Target, the acyltransferase MbtK/IucB-like conserved domain-containing protein from Burkholderia (possibly just one domain of it): MRFTLRGWQPGEDAARVAHWFDEPRVRDGWPGTQPGAHGTAPDADPHVTPLVGCFDGEPFAYVEAFWLKEDALAPHVGARDYDRGLRMLVGESRWRGPHCVAGWLPSVVHYLFLDDPRTEAVGCAVPAGRARVVDTLARQGFARQCRLALADAQPLWMRTLRETFFSGRHV

Starting design, a 68-residue minibinder: MLQRERSKGDLSVQAFLLREPEEDGIVYRLNVFIQDGDDILVINEQVSRDVDLDKVVEEHLRELEARH

This is the structural model for those sequences.
């Protein structure tokens, strides 16, 4: 099975991602601006890169990679200049779970560390009540950092470091 | 080394061979990062330890050039 990550395209992906977002579990787990808002507007926010994850060419996940320093989360997490953030949803329920995540999330994190060699950390916010998601990310090298006190939520900030990510993956 | 890269103009291909421990031993994965101007493509698949990274980057770059 081959994983691919590609740029989100409004004509190909907008309806699919919107359909995934209609599921309350997906919507309630999404910590940022509704998916698709960044990729088609003439004034799209350049700090966010919308991406689509596929298995054997079949879309199953929507990912946003963003510059943490430019994001609304920055003051809450002590963001450094080149830290990256991730927001993710798995739209197809058959691909949800820790064994499936192990097949693709490391490739996304690897991409972000190579995309800019100055990036020292990749982080994500996990909504409260998502203990399985926390455990899944921990197995993939994300460490629990702190609970954020946002206006209407208290997500857990989790982060993996460049040094930690590469230390166990040498050939 | 675990990597190779090749570029031409705005086209770029980087390939990495990664070792990932699993329950039944070690799995080798190929990560390929392709950039075509502002467009990106990441490819990941399980491969043999003996994969030829030079051939991987050359073939991907050739395919990219053929689209232009």
């Amino acid at each position: 099975m081959r994983f691919t990550l590609r740029g989100w395209q409004p004509g190909e992906d907008a309806a699919r991602v919107a359909h995934w977002f209609d599921e309350p579990r997906v919507r309630d787990g999404w910590p940022g601006t509704q998916p698709g808002a960044h990729g088609t507007a003439p004034d799209a926010d350049p700090h966010v890169t919308p991406l689509v994850g596929c298995f054997d060419g079949e879309p199953f996940a929507y990912v946003e990679a963003f510059w943490l320093k430019e994001d609304a989360l920055a003051p809450h997490v002590g963001a450094r200049d080149y830290d990256r953030g991730l927001r993710m949803l798995v739209g197809e329920s058959r691909w949800r779970g820790p064994h499936c995540v192990a097949g693709w999330l490391p490739s996304v994190v690897h991409y972000l560390f190579l995309d800019d060699p100055r990036t020292e950390a990749v982080g994500c916010a996990v909504p409260a009540g998502r203990a399985r998601v926390v455990d899944t990310l921990a197995r993939q090298g994300f460490a629990r950092q702190c609970r954020l006190a946002l206006a209407d939520a208290q997500p857990l900030w989790m982060r993996t470091l460049r040094e930690t990510f590469f230390s166990g993956r040498h050939v | 080394m675990l990597q190779r890269e090749r570029s031409k103009g705005d086209l770029s291909v980087q390939a990495f061979l990664l070792r990932e421990p699993e329950e039944d031993g070690i799995v080798y994965r190929l990560n390929v990062f392709i950039q075509d101007g502002d467009d990106i493509l990441v490819i990941n698949e399980q491969v043999s330890r003996d994969v030829d990274l030079d051939k991987v980057v050359e073939e991907h770059l050739r395919e990219l050039e053929a689209r232009h």

The binder's fourth strand pairs with the target's N-terminal strand through backbone hydrogen bonds to Phe3 and Leu5. Its second and third strands cover a target helix bearing Ser107, His110, Tyr111 and Leu114, and the second also runs along the target's tail, Arg169 to Val171. Every structure and outcome here is a computed estimate, presumably reasonable but never measured. Each round makes substitutions in the parent sequence, meaning the best design so far, and is judged against it.

Round 1 tries F33L on the binder's third strand, where Phe33 rests against the target's His110, Tyr111 and Leu114. The substitution is predicted to impair binding and is dropped. Leucine reaches only Tyr111, which suggests that the broad aromatic ring is needed to span this face of the helix.

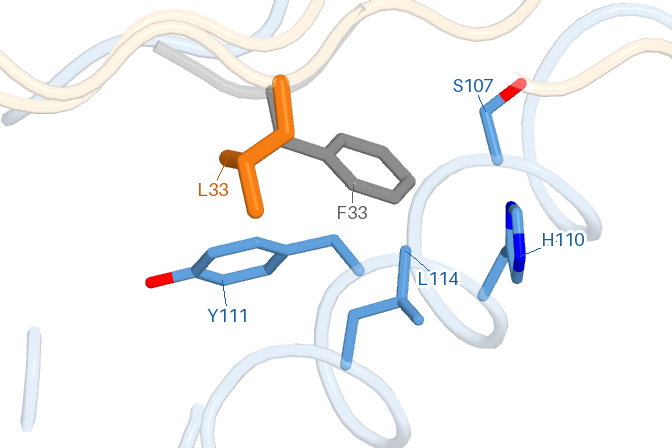
F33L beside target Ser107, His110, Tyr111 and Leu114, with the old side chain in gray, the new one in orange and target residues in blue. These views use one predicted model apiece and draw its polar contacts as dashes; some don't hold up in repeat predictions, and the text doesn't count them.

Round 2 makes Q14M on the second strand, replacing a glutamine that has no lasting contact with the target. The variant scores about level with the parent sequence, which stays. Methionine just grazes the target's Leu114, probably burying too little surface to matter.

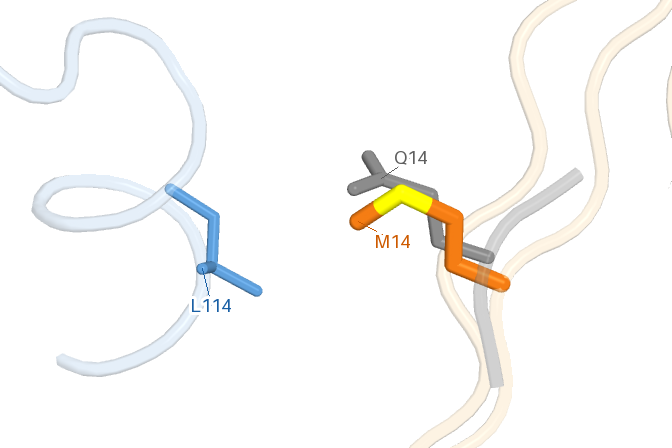
Q14M next to the target's Leu114.

Round 3 combines F16D + E20K + L41G. On the binder's second strand, Phe16 covers target His110 and Leu114, and Glu20 forms a salt bridge with target Arg169. Leu41, on the fourth, only brushes the target's N-terminal strand. The modelled interface deteriorates sharply, and none of the substitutions is kept.

Asp16 hydrogen-bonds to His110 but loses Leu114, while Lys20 trades the salt bridge for a hydrogen bond to the backbone of target Ala102. Binder residues 17 to 19 lose contacts as well. Putting a charge on a hydrophobic patch may be costly, and glycine may loosen the strand, but these effects cannot be separated.

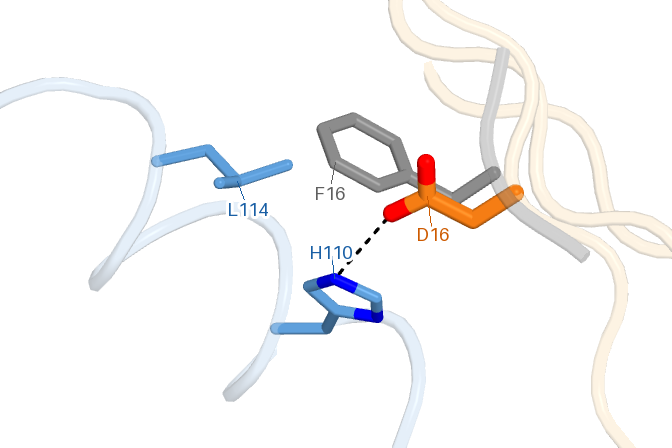
F16D with the target's His110 and Leu114.

Round 4 tests F16I + R19Q + N44I. Besides the ring over target His110 and Leu114, this replaces binder Arg19, which lies along the target's tail, and binder Asn44, which pairs with target Phe3 and hydrogen-bonds to Ser107. The result is expected to be a much weaker binder and is set aside.

Ile16 no longer reaches Leu114. Ile44 keeps the strand pairing and meets target Trp104, but its side chain cannot hydrogen-bond to Ser107. Gln19 adds hydrogen bonds to the tail's backbone, so extra contacts in one place apparently need not offset losses elsewhere.

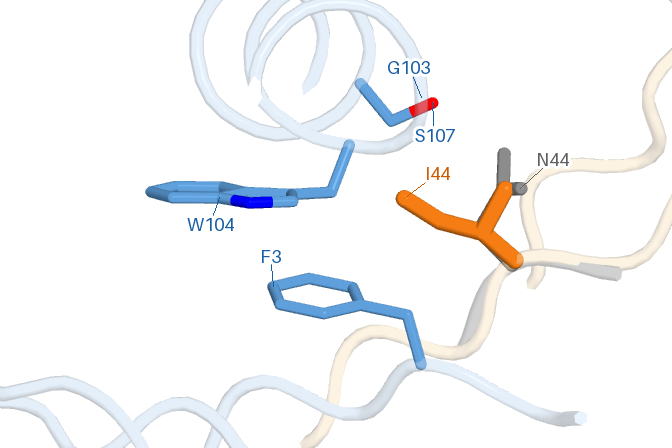
N44I among target Phe3, Gly103, Trp104 and Ser107.

Round 5 brings I40M to the fourth strand, where Ile40 touches the target's Leu51 and Tyr111. It scores far above the parent sequence and is carried forward. Methionine keeps those contacts and extends to target Leu5 and Arg6. Its longer, flexible side chain likely fills the space between the target's strands and helix more completely.

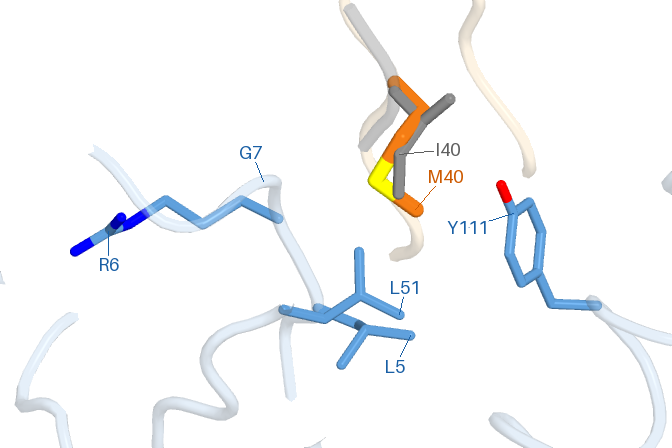
I40M with target Leu5, Arg6, Leu51 and Tyr111.

Round 6 pairs N31Y + L41S. Asn31, on the binder's third strand, hydrogen-bonds to target Ser107 and His110, whereas binder Leu41 makes only glancing contact. The pair is predicted to impair binding severely and is discarded. The binder can no longer be placed reliably, so there are no new contacts to read. Tyrosine may be too bulky for this polar spot, though the serine could also contribute.

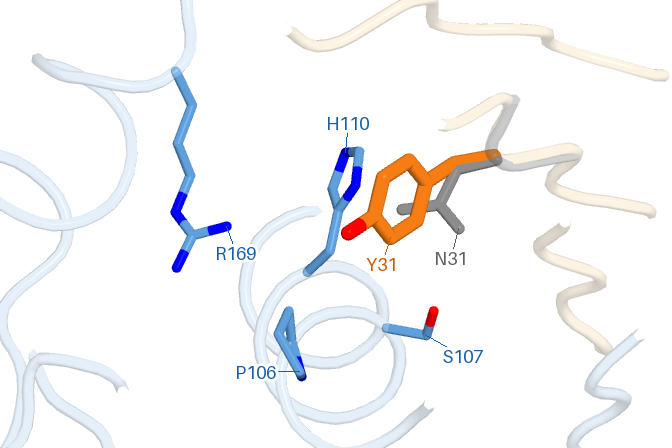
N31Y with target Pro106, Ser107, His110 and Arg169.

Round 7 applies M40S + V42N to the fourth strand. Met40 sits among target Leu5, Arg6, Leu51 and Tyr111, while Val42 pairs with the backbone of Leu5 and leans on both Leu5 and Tyr111. This variant scores far below the parent sequence and goes no further. Its position on the target is uncertain, but small polar side chains are plausibly a poor match for such a hydrophobic patch.

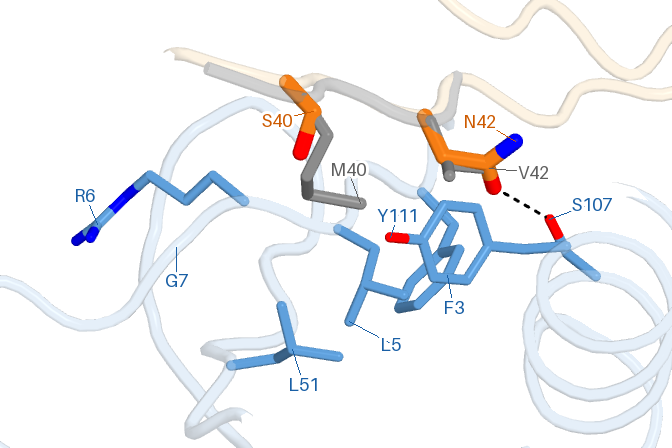
M40S + V42N with target Phe3, Leu5, Leu51 and Tyr111.

Round 8 makes V51I in a binder loop that has no consistent contact with the target. Predicted binding is essentially unchanged, and valine stays. Isoleucine does not engage the target either, so its extra carbon presumably has nothing to add.

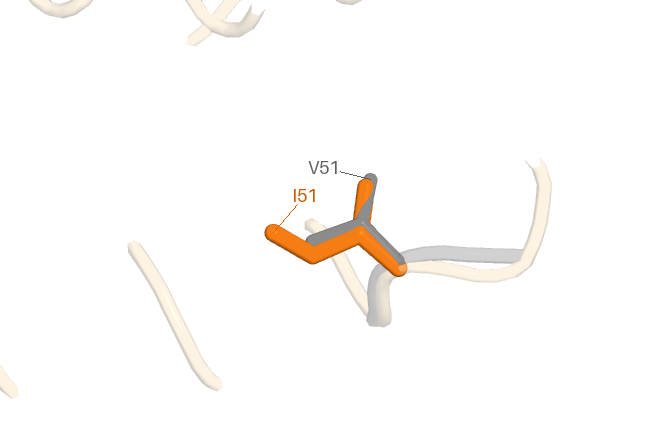
V51I, with no target residue near enough to be drawn.

Round 9 tries E20T + P21E on the second strand. Glu20 holds the salt bridge to target Arg169, and Pro21 has no regular partner on the target. The modelled interface improves, and both substitutions join the parent sequence.

Thr20 only skims Arg169, Glu21 makes no stable contact, and binder Arg19 slips off target Val171, so the contacts do not explain the gain. One possibility is a better-formed strand, since threonine suits strands and proline tends to disrupt them.

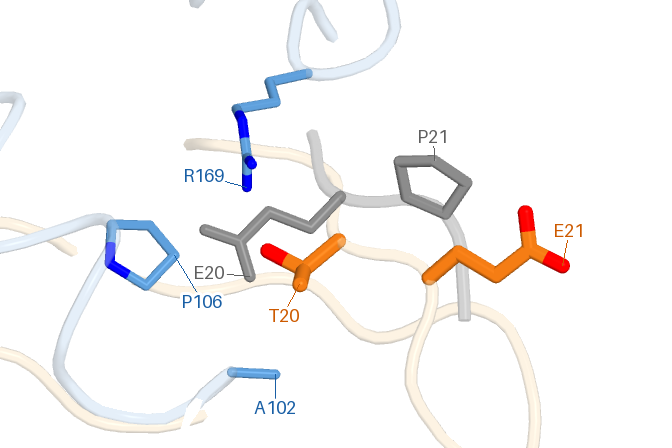
E20T + P21E near target Ala102, Pro106 and Arg169.

Round 10 combines L2W + R19Y + E23H. Leu2, on the binder's first strand, touches target Val171, and binder Arg19 makes a backbone hydrogen bond with target Arg169. Glu23, in a binder loop, lightly meets target His99. The variant is expected to be a weaker binder, so the parent sequence stands.

Neither Trp2 nor His23 holds on to the target, and Tyr19 lies against target His170 without the backbone bond. Val171 loses binder Leu17 and Tyr28 while gaining Leu18. The bulky newcomers may disturb the way the tail sits on the binder.

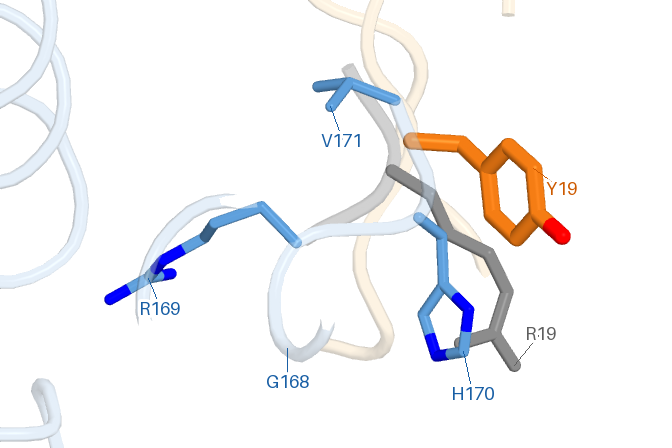
R19Y beside target Gly168, Arg169, His170 and Val171.

Round 11 tests M40V, replacing the methionine that spans target Leu5, Arg6, Leu51 and Tyr111. The modelled interface deteriorates greatly, and methionine is retained. Valine touches only Tyr111. Being hydrophobic is evidently not enough at this position, where the side chain also seems to need length.

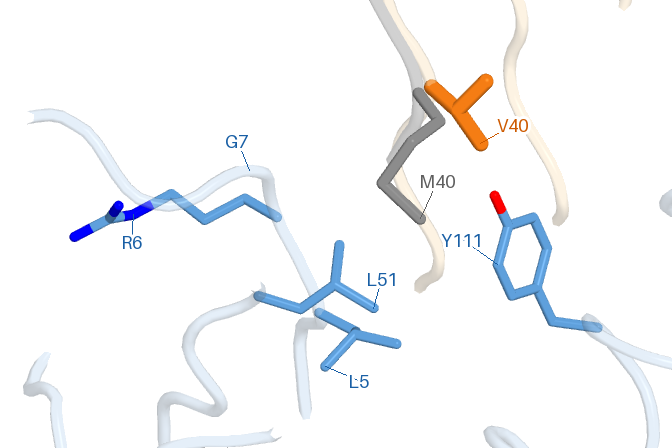
M40V with target Leu5, Arg6, Leu51 and Tyr111.

Round 12 makes E45S on the fourth strand, where Glu45 forms a salt bridge with the target's Arg2. It scores about the same as the parent sequence and is not adopted. Serine hardly reaches Arg2, implying that the bridge contributes little, as is common for charge pairs that compete with water.

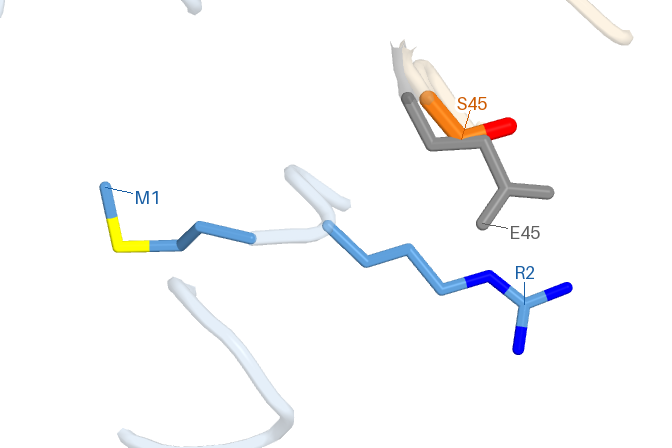
E45S next to target Met1 and Arg2.

Round 13 pairs F16T + R19Q, replacing the ring on target His110 and Leu114 and the arginine whose backbone bonds to target Arg169. The substitutions are predicted to impair binding and are left behind.

Gln19 keeps the backbone bond and adds a hydrogen bond to the backbone of target His170. Thr16 misses Leu114, and His110 loses binder Phe33 while resting on Asn31. Losing the ring is the likelier cause, since every replacement of Phe16 gives up Leu114 and scores lower, although none is tested alone.

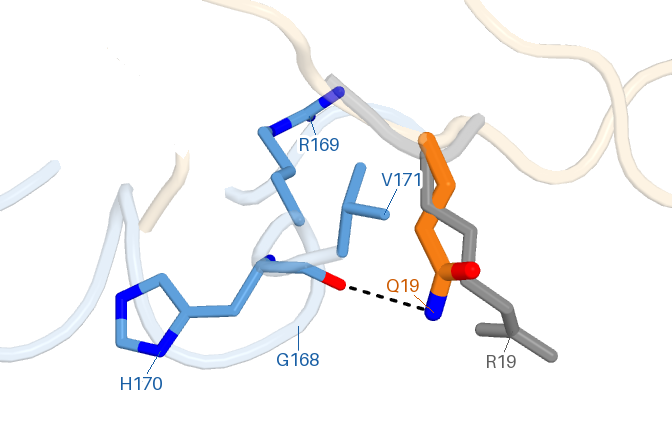
R19Q alongside target Gly168, Arg169, His170 and Val171.

Round 14 tries E23S + N44M. Binder Glu23 grazes target His99, and Asn44 pairs with target Phe3 and touches Ser107, though without a hydrogen bond to it in this parent sequence. Predicted binding holds steady, and neither substitution is kept.

Ser23 stays clear of the target, while Met44 preserves the pairing and adds target Trp104. Position 44 thus seems to tolerate a nonpolar side chain, but reaching Trp104 brings no evident reward.

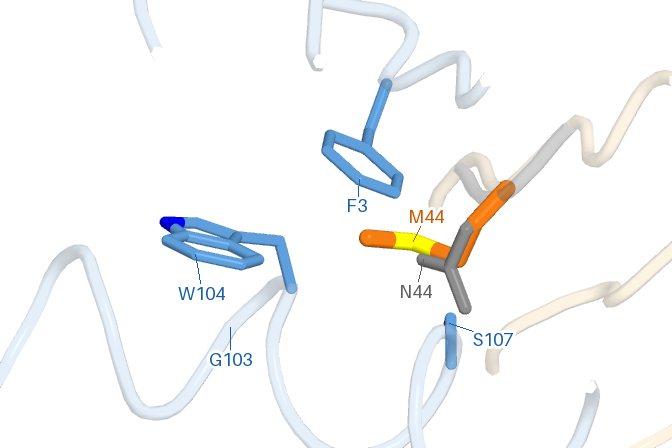
N44M among target Phe3, Gly103, Trp104 and Ser107.

Round 15 makes M40I, restoring the starting residue where methionine contacts target Leu5, Arg6, Leu51 and Tyr111. The variant scores below the parent sequence, so Met40 remains. Isoleucine holds Leu51 and Tyr111 but releases Leu5 and Arg6. Its reach falls between those of valine and methionine, which fits its smaller penalty compared with M40V.

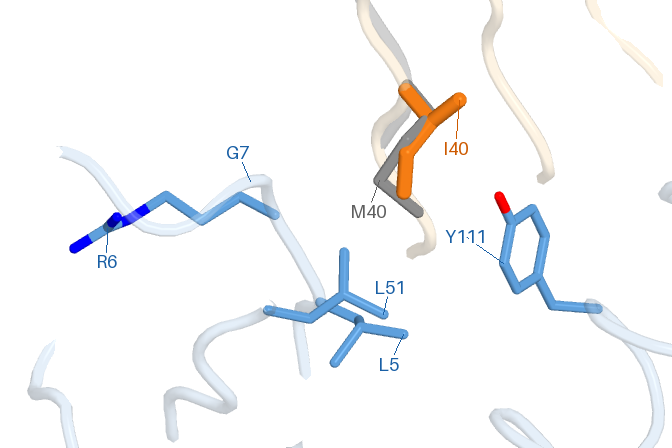
M40I with target Leu5, Arg6, Leu51 and Tyr111.

Round 16 combines T20W + N44Q + L61W. In the binder, Thr20 skims target Arg169, Asn44 sits against target Phe3 and Ser107, and Leu61 lies in the helix, off the interface. The combination is expected to be a stronger binder and becomes the parent sequence.

Trp20 settles against target Gly103, Pro106 and His170 and hydrogen-bonds to the backbone of His170. Gln44 keeps the strand pairing and adds a hydrogen bond to the backbone of Gly103, while Trp61 makes no lasting contact. The target's tail also shifts register: its Val171 now pairs with binder Arg19 and its Arg169 with binder Glu21, backbone to backbone. The large ring and the longer amide are plausible sources of the gain, but no substitution can be credited individually.

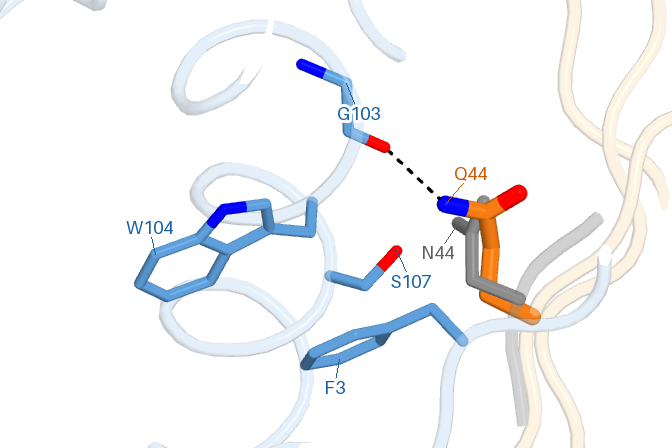
N44Q among target Phe3, Gly103, Trp104 and Ser107.

The best design overall differs from the start by E20W + P21E + I40M + N44Q + L61W. It is expected to be a far stronger binder than the starting design, and its interface is predicted with confidence.

Its sequence: MLQRERSKGDLSVQAFLLRWEEEDGIVYRLNVFIQDGDDMLVIQEQVSRDVDLDKVVEEHWRELEARH

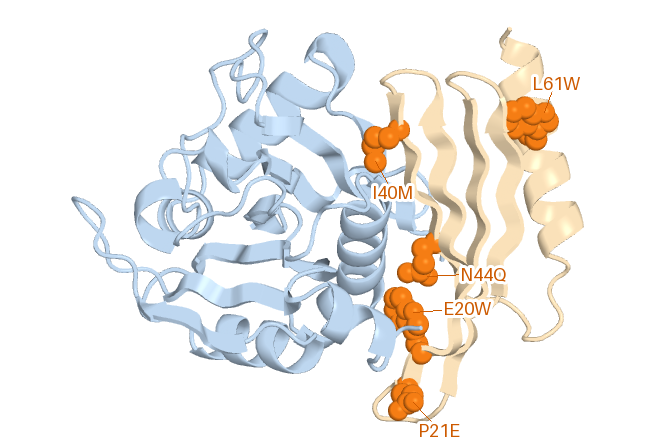
The whole final complex, with the target in pale blue, the binder in pale orange and side chains that differ from the start as orange spheres.

Against this target, the predictions favor a binder that pairs its backbone with both the N-terminal strand and the tail while covering the helix between them. The clearest preference is for a long, flexible hydrophobic side chain at binder position 40, where methionine reaches target Leu5, Arg6, Leu51 and Tyr111, with binder Val42 alongside. Aromatic rings are favored over target His110 and Leu114, at binder position 33 and probably 16. Near target Ser107, the best design uses hydrogen-bonding amides, Asn31 and Gln44, although position 44 appears to accept methionine too. At the tail it uses a large aromatic at 20 and a residue free to pair its backbone at 21, both supported only by combined substitutions.

The predictions argue against shortening position 40 or giving up either phenylalanine and, less directly, against bulk at 31, a polar side chain at 42, or large rings at 2 and 19 together. The starting salt bridges from positions 20 and 45 look dispensable, and the substitutions tried at 14 and 51 make little predicted difference.